# Shaping a minibinder against a Nitrospirota response regulator domain

The starting design is a helical minibinder of 67 residues. Its target is a response regulatory domain-containing protein from an unclassified Nitrospirota bacterium, possibly just one domain of it.

Target sequence: MKILIVEDDKDTLTLVHHFLQETDFKVVTCRRGDEALDMVIKEQPDLAIIDGLLPGIHGFELSKIIKEDKSLKKNPKVLIMSSVYKGLKYKSEAITKYKADDYIIKPINKSELLKKVNKLLK

Starting design: QSEAARIARESREAEEELIELIQASAGSPRLQAELRRFLEKARRQRVSPIAVEFNRDFIREFRERLQ

Predicted structure:
Amino acid sequence: MKILIVEDDKDTLTLVHHFLQETDFKVVTCRRGDEALDMVIKEQPDLAIIDGLLPGIHGFELSKIIKEDKSLKKNPKVLIMSSVYKGLKYKSEAITKYKADDYIIKPINKSELLKKVNKLLK
Amino acid sequence: QSEAARIARESREAEEELIELIQASAGSPRLQAELRRFLEKARRQRVSPIAVEFNRDFIREFRERLQ
């Protein structure tokens, strides 16, 4: 199984990548929202972990674009992560309006991340 | 025609509000740094109705924290 991480902050990207290294998942990375859909088409990930605030396309908008893209054979699961959008309404909107499958608040806890990733990927 | 112009104007207005909040937060380096990081990322976003909505939500919530 393959995971795409979309995150512009290098420290956060490195940390999340590192937490996933103990798994057997293949990991690919992207630092811009406006490049992420092309990466999804190219890499065909099973899960996209998407920062809520990205350069190019906003992370919540990106989630909806990926989930609604009809050209994909399989639309990935989407986990949104955010330090900026912490209120309960943002999790609710991420899931209901923007089609995300789950939501995690930064700073990222390794155990919580792995639990959510394993649940989304079975 | 005018929807794209309106969204662009609203995006610029949100940016101006962020700059004003940064100036108003001079007494708190930590809050000022938070605002500057948000502004930096917001400036790199493609202009869209969704991005404007989230930027405005951030501004409104941040102003409430300054109380």
């Amino acid at each position: 199984m393959k995971i795409l991480i979309v995150e512009d902050d290098k420290d956060t990207l490195t940390l999340v990548h590192h937490f996933l290294q103990e798994t057997d998942f293949k990991v690919v990375t992207c630092r811009r929202g406006d490049e992420a859909l092309d990466m999804v088409i190219k890499e065909q990930p099973d899960l996209a972990i998407i920062d809520g605030l990205l350069p190019g396309i906003h992370g919540f908008e990106l989630s909806k674009i990926i989930k609604e893209d009809k050209s994909l054979k399989k639309n990935p699961k989407v986990l949104i992560m955010s330090s900026v959008y912490k209120g309960l309404k943002y999790k609710s909107e991420a899931i209901t309006k923007y089609k995300a499958d789950d939501y995690i608040i930064k700073p990222i806890n390794k155990s919580e991340l792995l639990k959510k990733v394993n649940k989304l990927l079975k | 025609q005018s929807e794209a112009a309106r969204i662009a104007r609203e995006s610029r207005e949100a940016e101006e509000e962020l700059i004003e909040l940064i100036q108003a937060s001079a007494g708190s380096p930590r809050l000022q740094a938070e605002l500057r990081r948000f502004l930096e990322k917001a400036r790199r976003q493609r202009v869209s109705p969704i991005a404007v909505e989230f930027n405005r939500d951030f501004i409104r919530e941040f102003r409430e924290r300054l109380q």

Nothing here has been measured: all structures and effects on binding come from a model.

From the binder's second helix, F38 rests on target L53 and V84, while K41 and R44 pair with target D8. The backbones of binder R44 and R46 hydrogen-bond to target G56, and S48, in the binder's connecting loop, bonds to target E61. From the third helix, I50 lies against target E61 and Y98, and F54 sits among target H58, F60, Y85, Y90 and Y98. Farther along, binder D57 pairs with target K89, and the binder's own E61 bonds to target Y90.

Each step makes replacements in the binder and is compared with the best design so far.

## 1. R44F and I50R

What happens with R44F and I50R? The pair is predicted to impair binding and is dropped. The variant cannot be placed reliably, so its contacts are unknown. Phenylalanine cannot keep R44's salt bridge to target D8, and arginine brings charge to where I50 meets target Y98. Either could matter.

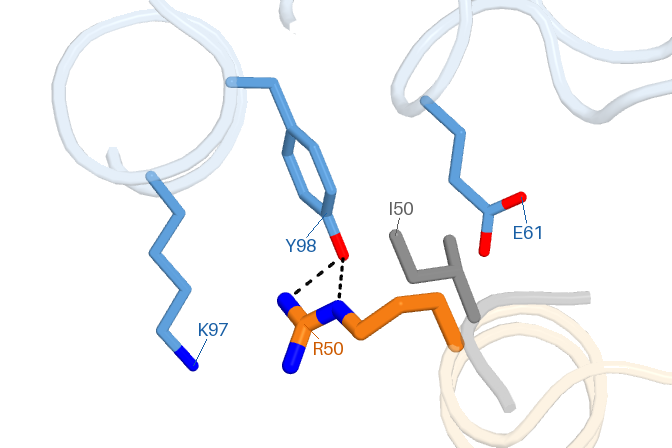
I50R near target E61, K97 and Y98, with the old side chain gray, the new one orange and target residues blue. Here and below, any dashes link polar atoms that lie close in one sampled model; the text counts only contacts that most of the models share.

## 2. I50L and F54M

Can the third helix take I50L and F54M? Predicted binding is reduced, and neither is kept. The model finds no convincing arrangement. Both positions stay hydrophobic, so shape may matter: leucine branches differently from isoleucine, and methionine offers the target's aromatic residues no ring.

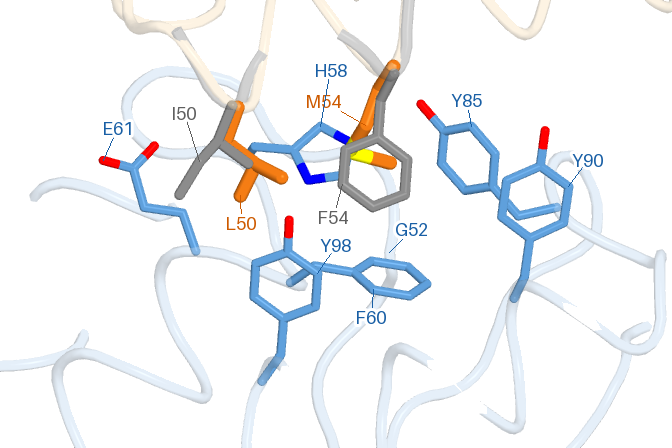
F54M and I50L, laid onto the earlier design's pose, near target H58, F60, E61 and Y98.

## 3. R44V, S48H and I50N

How do R44V, S48H and I50N fare? Predicted affinity falls sharply, and the starting design stays. The docking is too uncertain to interpret. Valine cannot pair with target D8, histidine is much bulkier than the serine bonding to target E61, and asparagine makes a hydrophobic contact polar. Their effects cannot be separated.

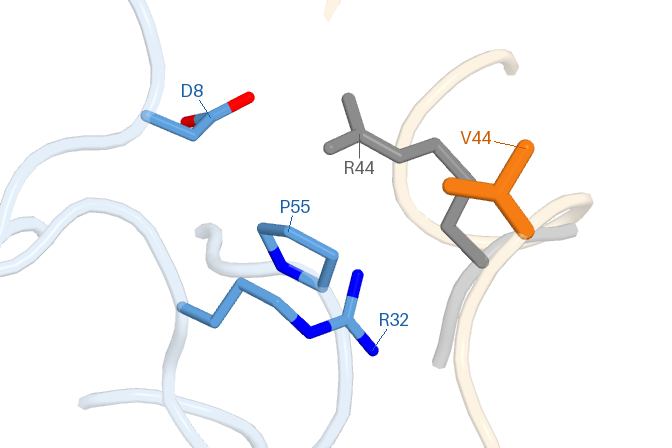
R44V beside target D8, R32 and P55.

## 4. Q45N, F54M and R60E

What about Q45N, F54M and R60E? The combination is computed to be unfavorable and is set aside, with no trustworthy complex to inspect. Q45 only grazes the target, and binder R60 lies near the like-charged target K89. Any benefit from reversing that charge may be masked by losing the F54 ring.

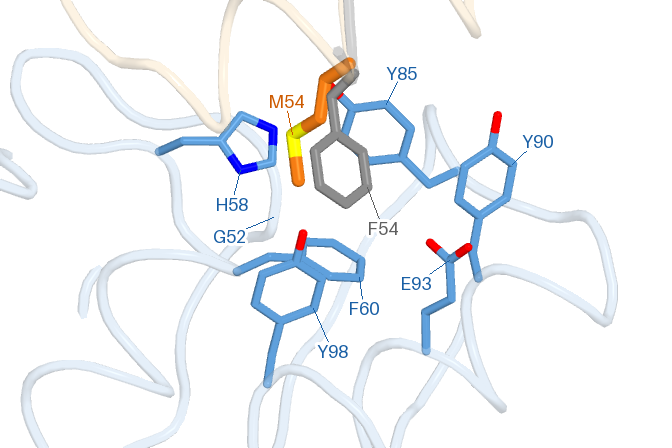
F54M, laid onto the earlier design's pose, among target H58, F60, Y85, Y90 and Y98.

## 5. R44L and Q45T

What do R44L and Q45T do? They are predicted to improve binding, and both carry forward.

Leucine gives up the salt bridge to target D8 but escapes the nearby positive charge of target R32, keeping the contacts with target P55 and G56. Where glutamine hardly engaged, T45 hydrogen-bonds to the backbone of target L54 and rests on H58. Binder K41 also gains a salt bridge to target D51 and a bond to the L53 backbone. A closer fit along this target loop probably helps, though neither replacement can claim the credit alone.

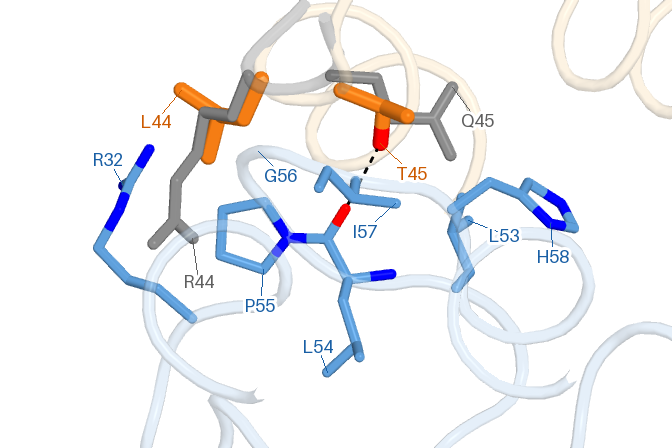
Q45T and R44L beside target R32, L54, P55, G56 and H58.

## 6. F54M

What does F54M do by itself? It is predicted to weaken binding, so phenylalanine stays. Methionine still touches target H58, F60, Y85 and Y90, but no longer Y98. Binder I50 and E53 pick up contacts, while K41 loses its new bonds and F38 leaves target Y85. A broad, rigid ring seems to fill this aromatic pocket better than a flexible chain.

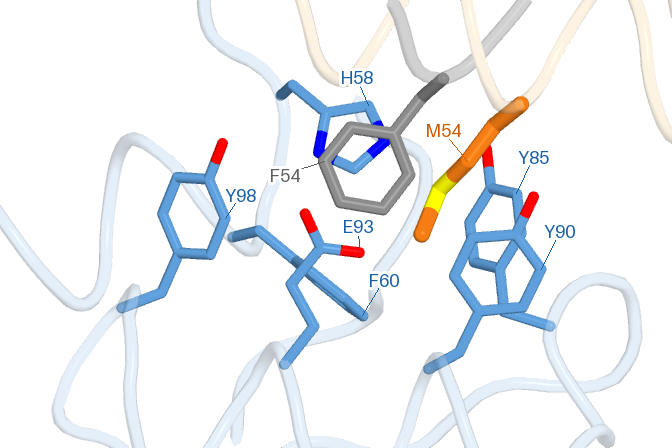
F54M among target H58, F60, Y85, Y90 and Y98.

## 7. F38W, L44F and D57E

Is there room for F38W, L44F and D57E? Predicted binding is greatly reduced, and all are discarded. No dependable structure emerges. Each enlarges a side chain already against the target, at V84, P55 and K89 respectively, so crowding is plausible but unconfirmed.

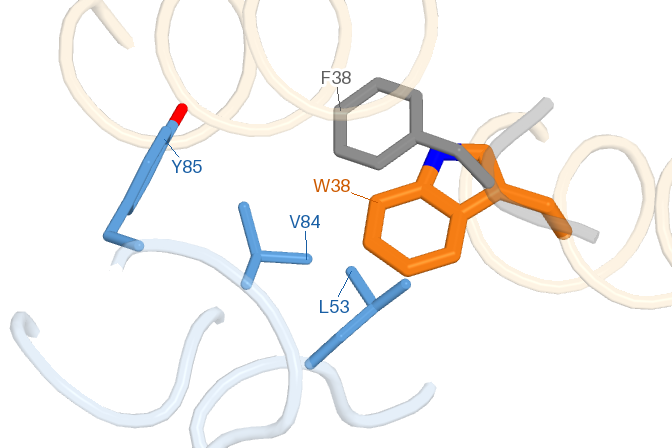
F38W near target L53, V84 and Y85.

## 8. F38Y

And F38Y alone? Predicted affinity rises, and tyrosine joins the best design so far. The ring keeps phenylalanine's packing against target L53, V84 and Y85 and adds a hydrogen bond to Y85. The side chains differ only by a hydroxyl, making that bond the likely source of the gain.

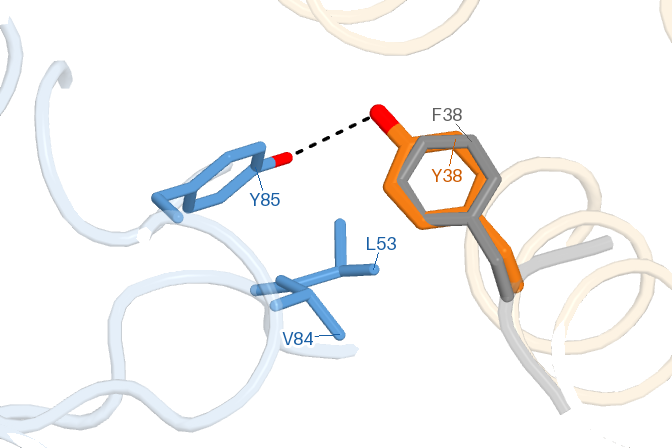
F38Y beside target L53, V84 and Y85.

## 9. D57N

What follows from D57N? Predicted binding is essentially unchanged, and aspartate remains. Asparagine loses the salt bridge to target K89 and only brushes K89 and Y90. However, it removes a negative charge near target E93, and binder E61 takes over the pairing with K89. These effects may cancel.

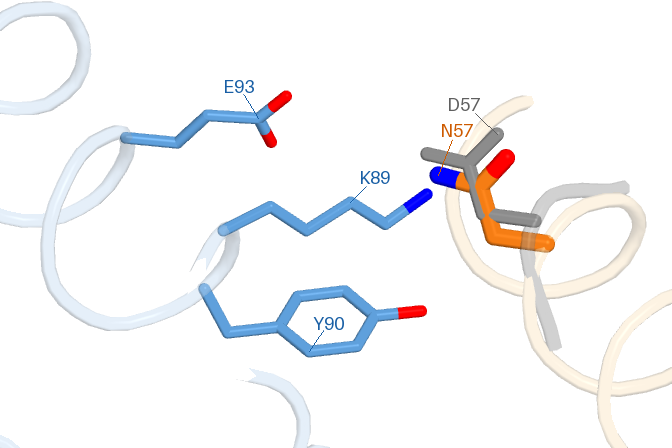
D57N near target K89, Y90 and E93.

## 10. E13R, A14L and D57S

How does the design respond to E13R, A14L and D57S? The set is predicted to strengthen binding and is kept. Serine trades aspartate's salt bridge for hydrogen bonds to target K89 and Y90, without placing a charge near target E93. Positions 13 and 14, in the binder's first helix, make no lasting target contact before or after. Serine offers the visible explanation, but the others could contribute indirectly.

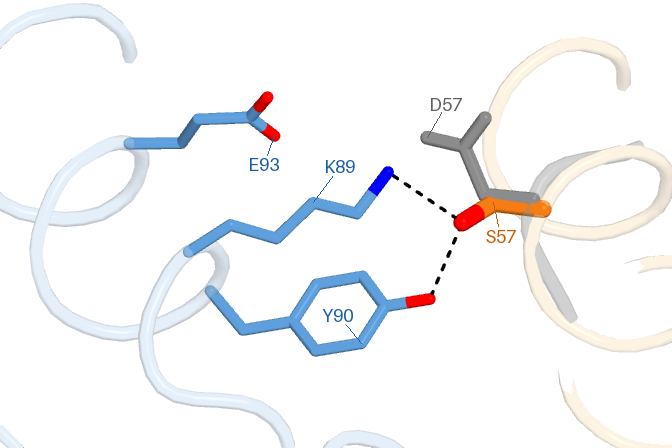
D57S near target K89, Y90 and E93.

## 11. A42Y, E53Q and F54D

Where do A42Y, E53Q and F54D lead? They are computed to be strongly unfavorable and are dropped. The binder's placement becomes uncertain. Beforehand, A42 just skims target L53 and E53 has no steady partner. Aspartate at 54 is the chief suspect, since burying a charge among aromatic rings is generally costly.

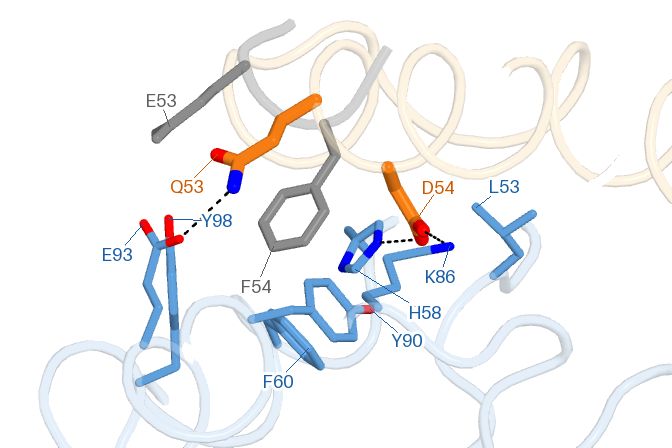
F54D and E53Q near target H58, F60, Y90, E93 and Y98.

## 12. K41F, T45Q and F54L

What comes of K41F, T45Q and F54L? Predicted affinity falls steeply, and none survives. F41 lies against target D8, L53, L54 and P55, but loses lysine's salt bridges and backbone bond. Q45 preserves threonine's contacts. Binder L54 keeps target H58, F60 and Y98 but misses Y85 and Y90. The losses at 41 and 54 are the likelier causes.

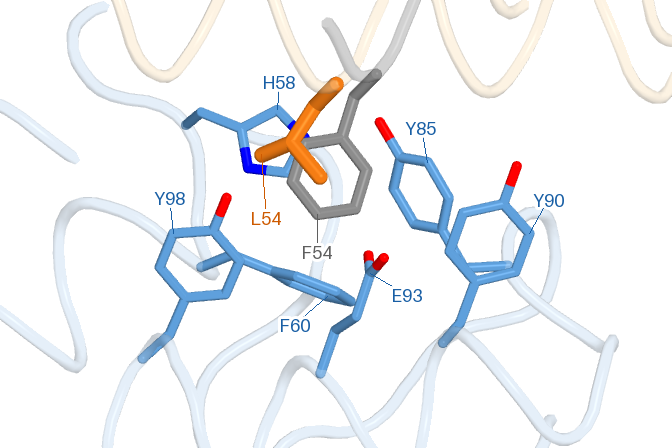
F54L among target H58, F60, Y85, Y90 and Y98.

## 13. L44Q

Does L44Q make a difference? Predicted binding is about the same, so leucine stays. Glutamine also packs against target P55 and keeps the backbone bond to G56, although binder K41 loses its bond to target L53. Position 44 apparently need not be strictly hydrophobic.

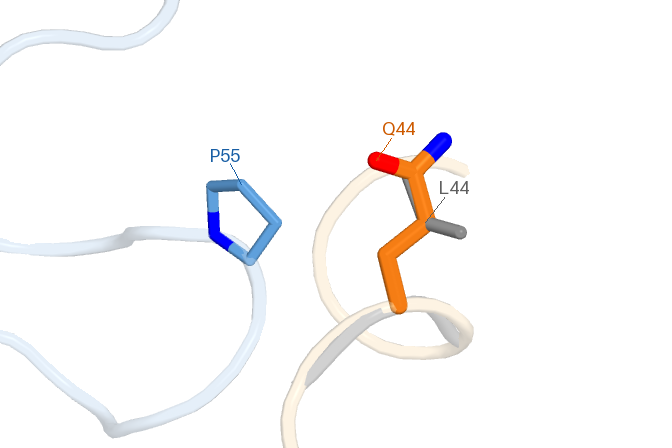
L44Q beside target P55.

## 14. E61G

What is the effect of E61G in the binder? It is predicted to impair binding severely, and glutamate is retained. Glycine loses both the hydrogen bond and the packing with target Y90. Binder Y38 also leaves target Y85 and R46 leaves target I57, despite new contacts from I50 and E53. Glycine's flexibility may additionally loosen the third helix.

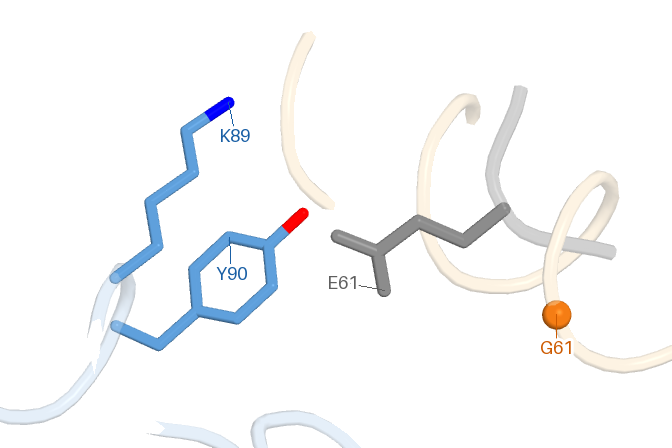
Binder E61G near target K89 and Y90.

## 15. S48A

How about S48A in the loop? Predicted binding is greatly reduced, and serine stays. Alanine cannot hydrogen-bond to target E61, and the binder shifts. T45 and I50 find new contacts, but Y38 parts from target Y85 and R46 from target I57. The serine hydroxyl seems to help position the whole interface.

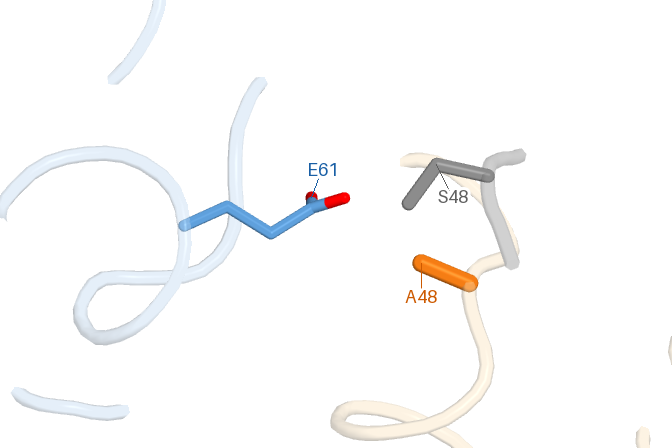
S48A beside target E61.

## 16. L44M, I50E and E53D

What do L44M, I50E and E53D bring? Predicted affinity falls, and the set is dropped. M44 preserves leucine's contacts. E50 keeps isoleucine's packing, adds target F60 and pairs with target K64, but sits near the negative target E61. D53 gains bonds to target K97 and Y98, while binder Y38 loses target V84 and Y85. Repulsion and the displaced tyrosine may outweigh the additions.

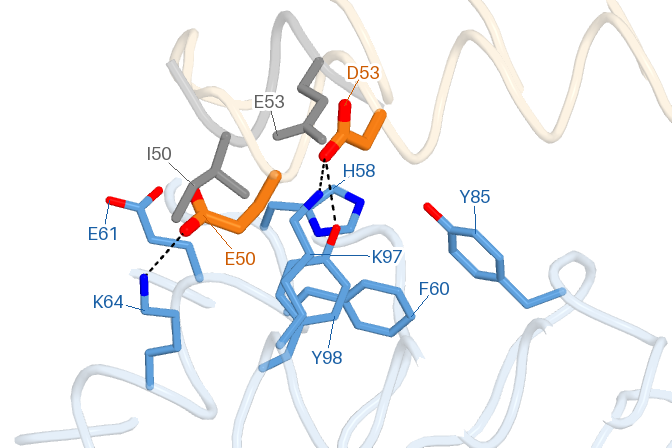
I50E and E53D near target F60, E61, K64, K97 and Y98.

## 17. I50Y and F58K

How are I50Y and F58K received? Together they are predicted to weaken binding greatly, and neither is adopted. The modelled complex is unreliable. Tyrosine may be too large beside target E61 and Y98. F58 only grazes target V84 and Y90 by now, so lysine might instead disturb the binder's own packing.

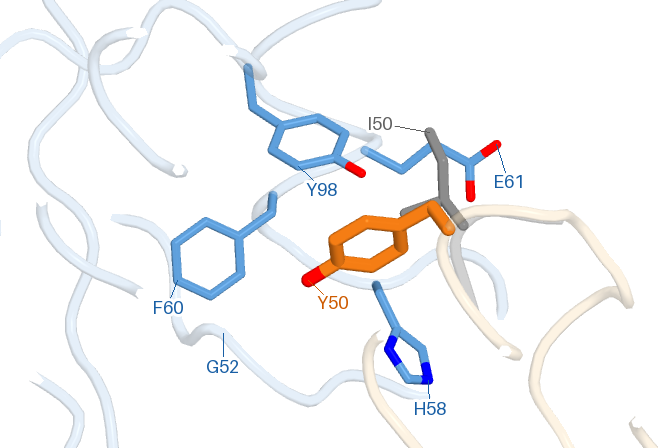
I50Y near target H58, F60, E61 and Y98.

## 18. Y38H, L44W and I50L

What results from Y38H, L44W and I50L? The trio is computed to be highly unfavorable and is discarded, with no clear binding arrangement. Histidine may not reach target Y85 as tyrosine does, tryptophan adds bulk beside target P55, and leucine reshapes the contact with target Y98. No single cause can be identified.

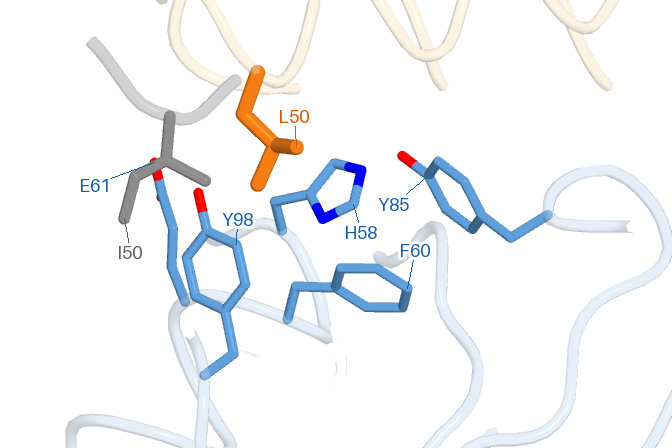
I50L near target H58, F60, E61 and Y98.

## 19. R37F, I50V and F62M

What happens with R37F, I50V and F62M? Predicted binding is improved, and all are kept. In the second helix, F37 packs against target V84, where arginine had no steady contact. The smaller V50 preserves isoleucine's contacts with target E61 and Y98, and position 62 stays clear of the target. The added hydrophobic contact is a plausible explanation, though it is not tested alone.

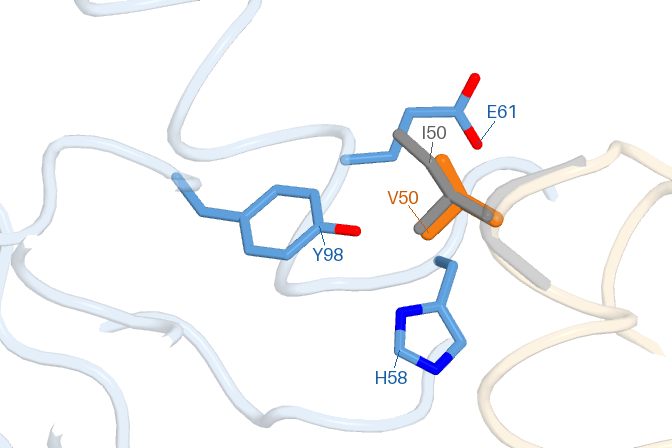
I50V near target H58, E61 and Y98.

## What this target wants

The best design overall carries E13R, A14L, R37F, F38Y, R44L, Q45T, I50V, D57S and F62M. Its interface is modelled with confidence, and its predicted binding is far better than the starting design's.

Final design: QSEAARIARESRRLEEELIELIQASAGSPRLQAELRFYLEKARLTRVSPVAVEFNRSFIREMRERLQ

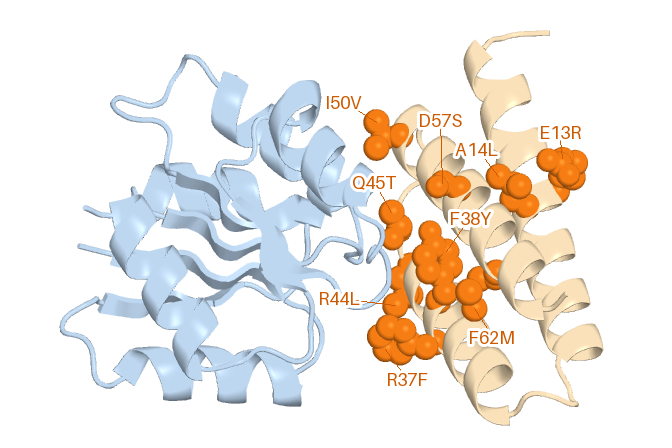
The final complex, with the target pale blue, the binder pale orange and side chains that differ from the start as orange spheres.

The clearest preferences come from single replacements. The predictions favor phenylalanine at binder position 54 in the target's aromatic pocket, tyrosine at 38 bonding to target Y85, serine at 48 bonding to target E61, and glutamate at 61 against target Y90. At 44, leucine and glutamine serve about equally beside target P55.

Combined replacements give more tentative guidance. The favored designs have lysine at 41 for target D8 and D51, threonine at 45 along the target loop, and valine or isoleucine at 50 against target Y98. They also place a ring at 37 on target V84, and a small hydroxyl side chain at 57 by target K89 and Y90.

The predictions argue against removing the ring at 54 or the hydrogen-bonding groups at 48 and 61. Aromatic residues at 44, and leucine, charged or bulky residues at 50, appear only in unfavorable combinations and deserve caution. Salt bridges alone are a poor guide here, since their predicted value seems to depend on neighboring charges and on keeping the aromatic contacts in place.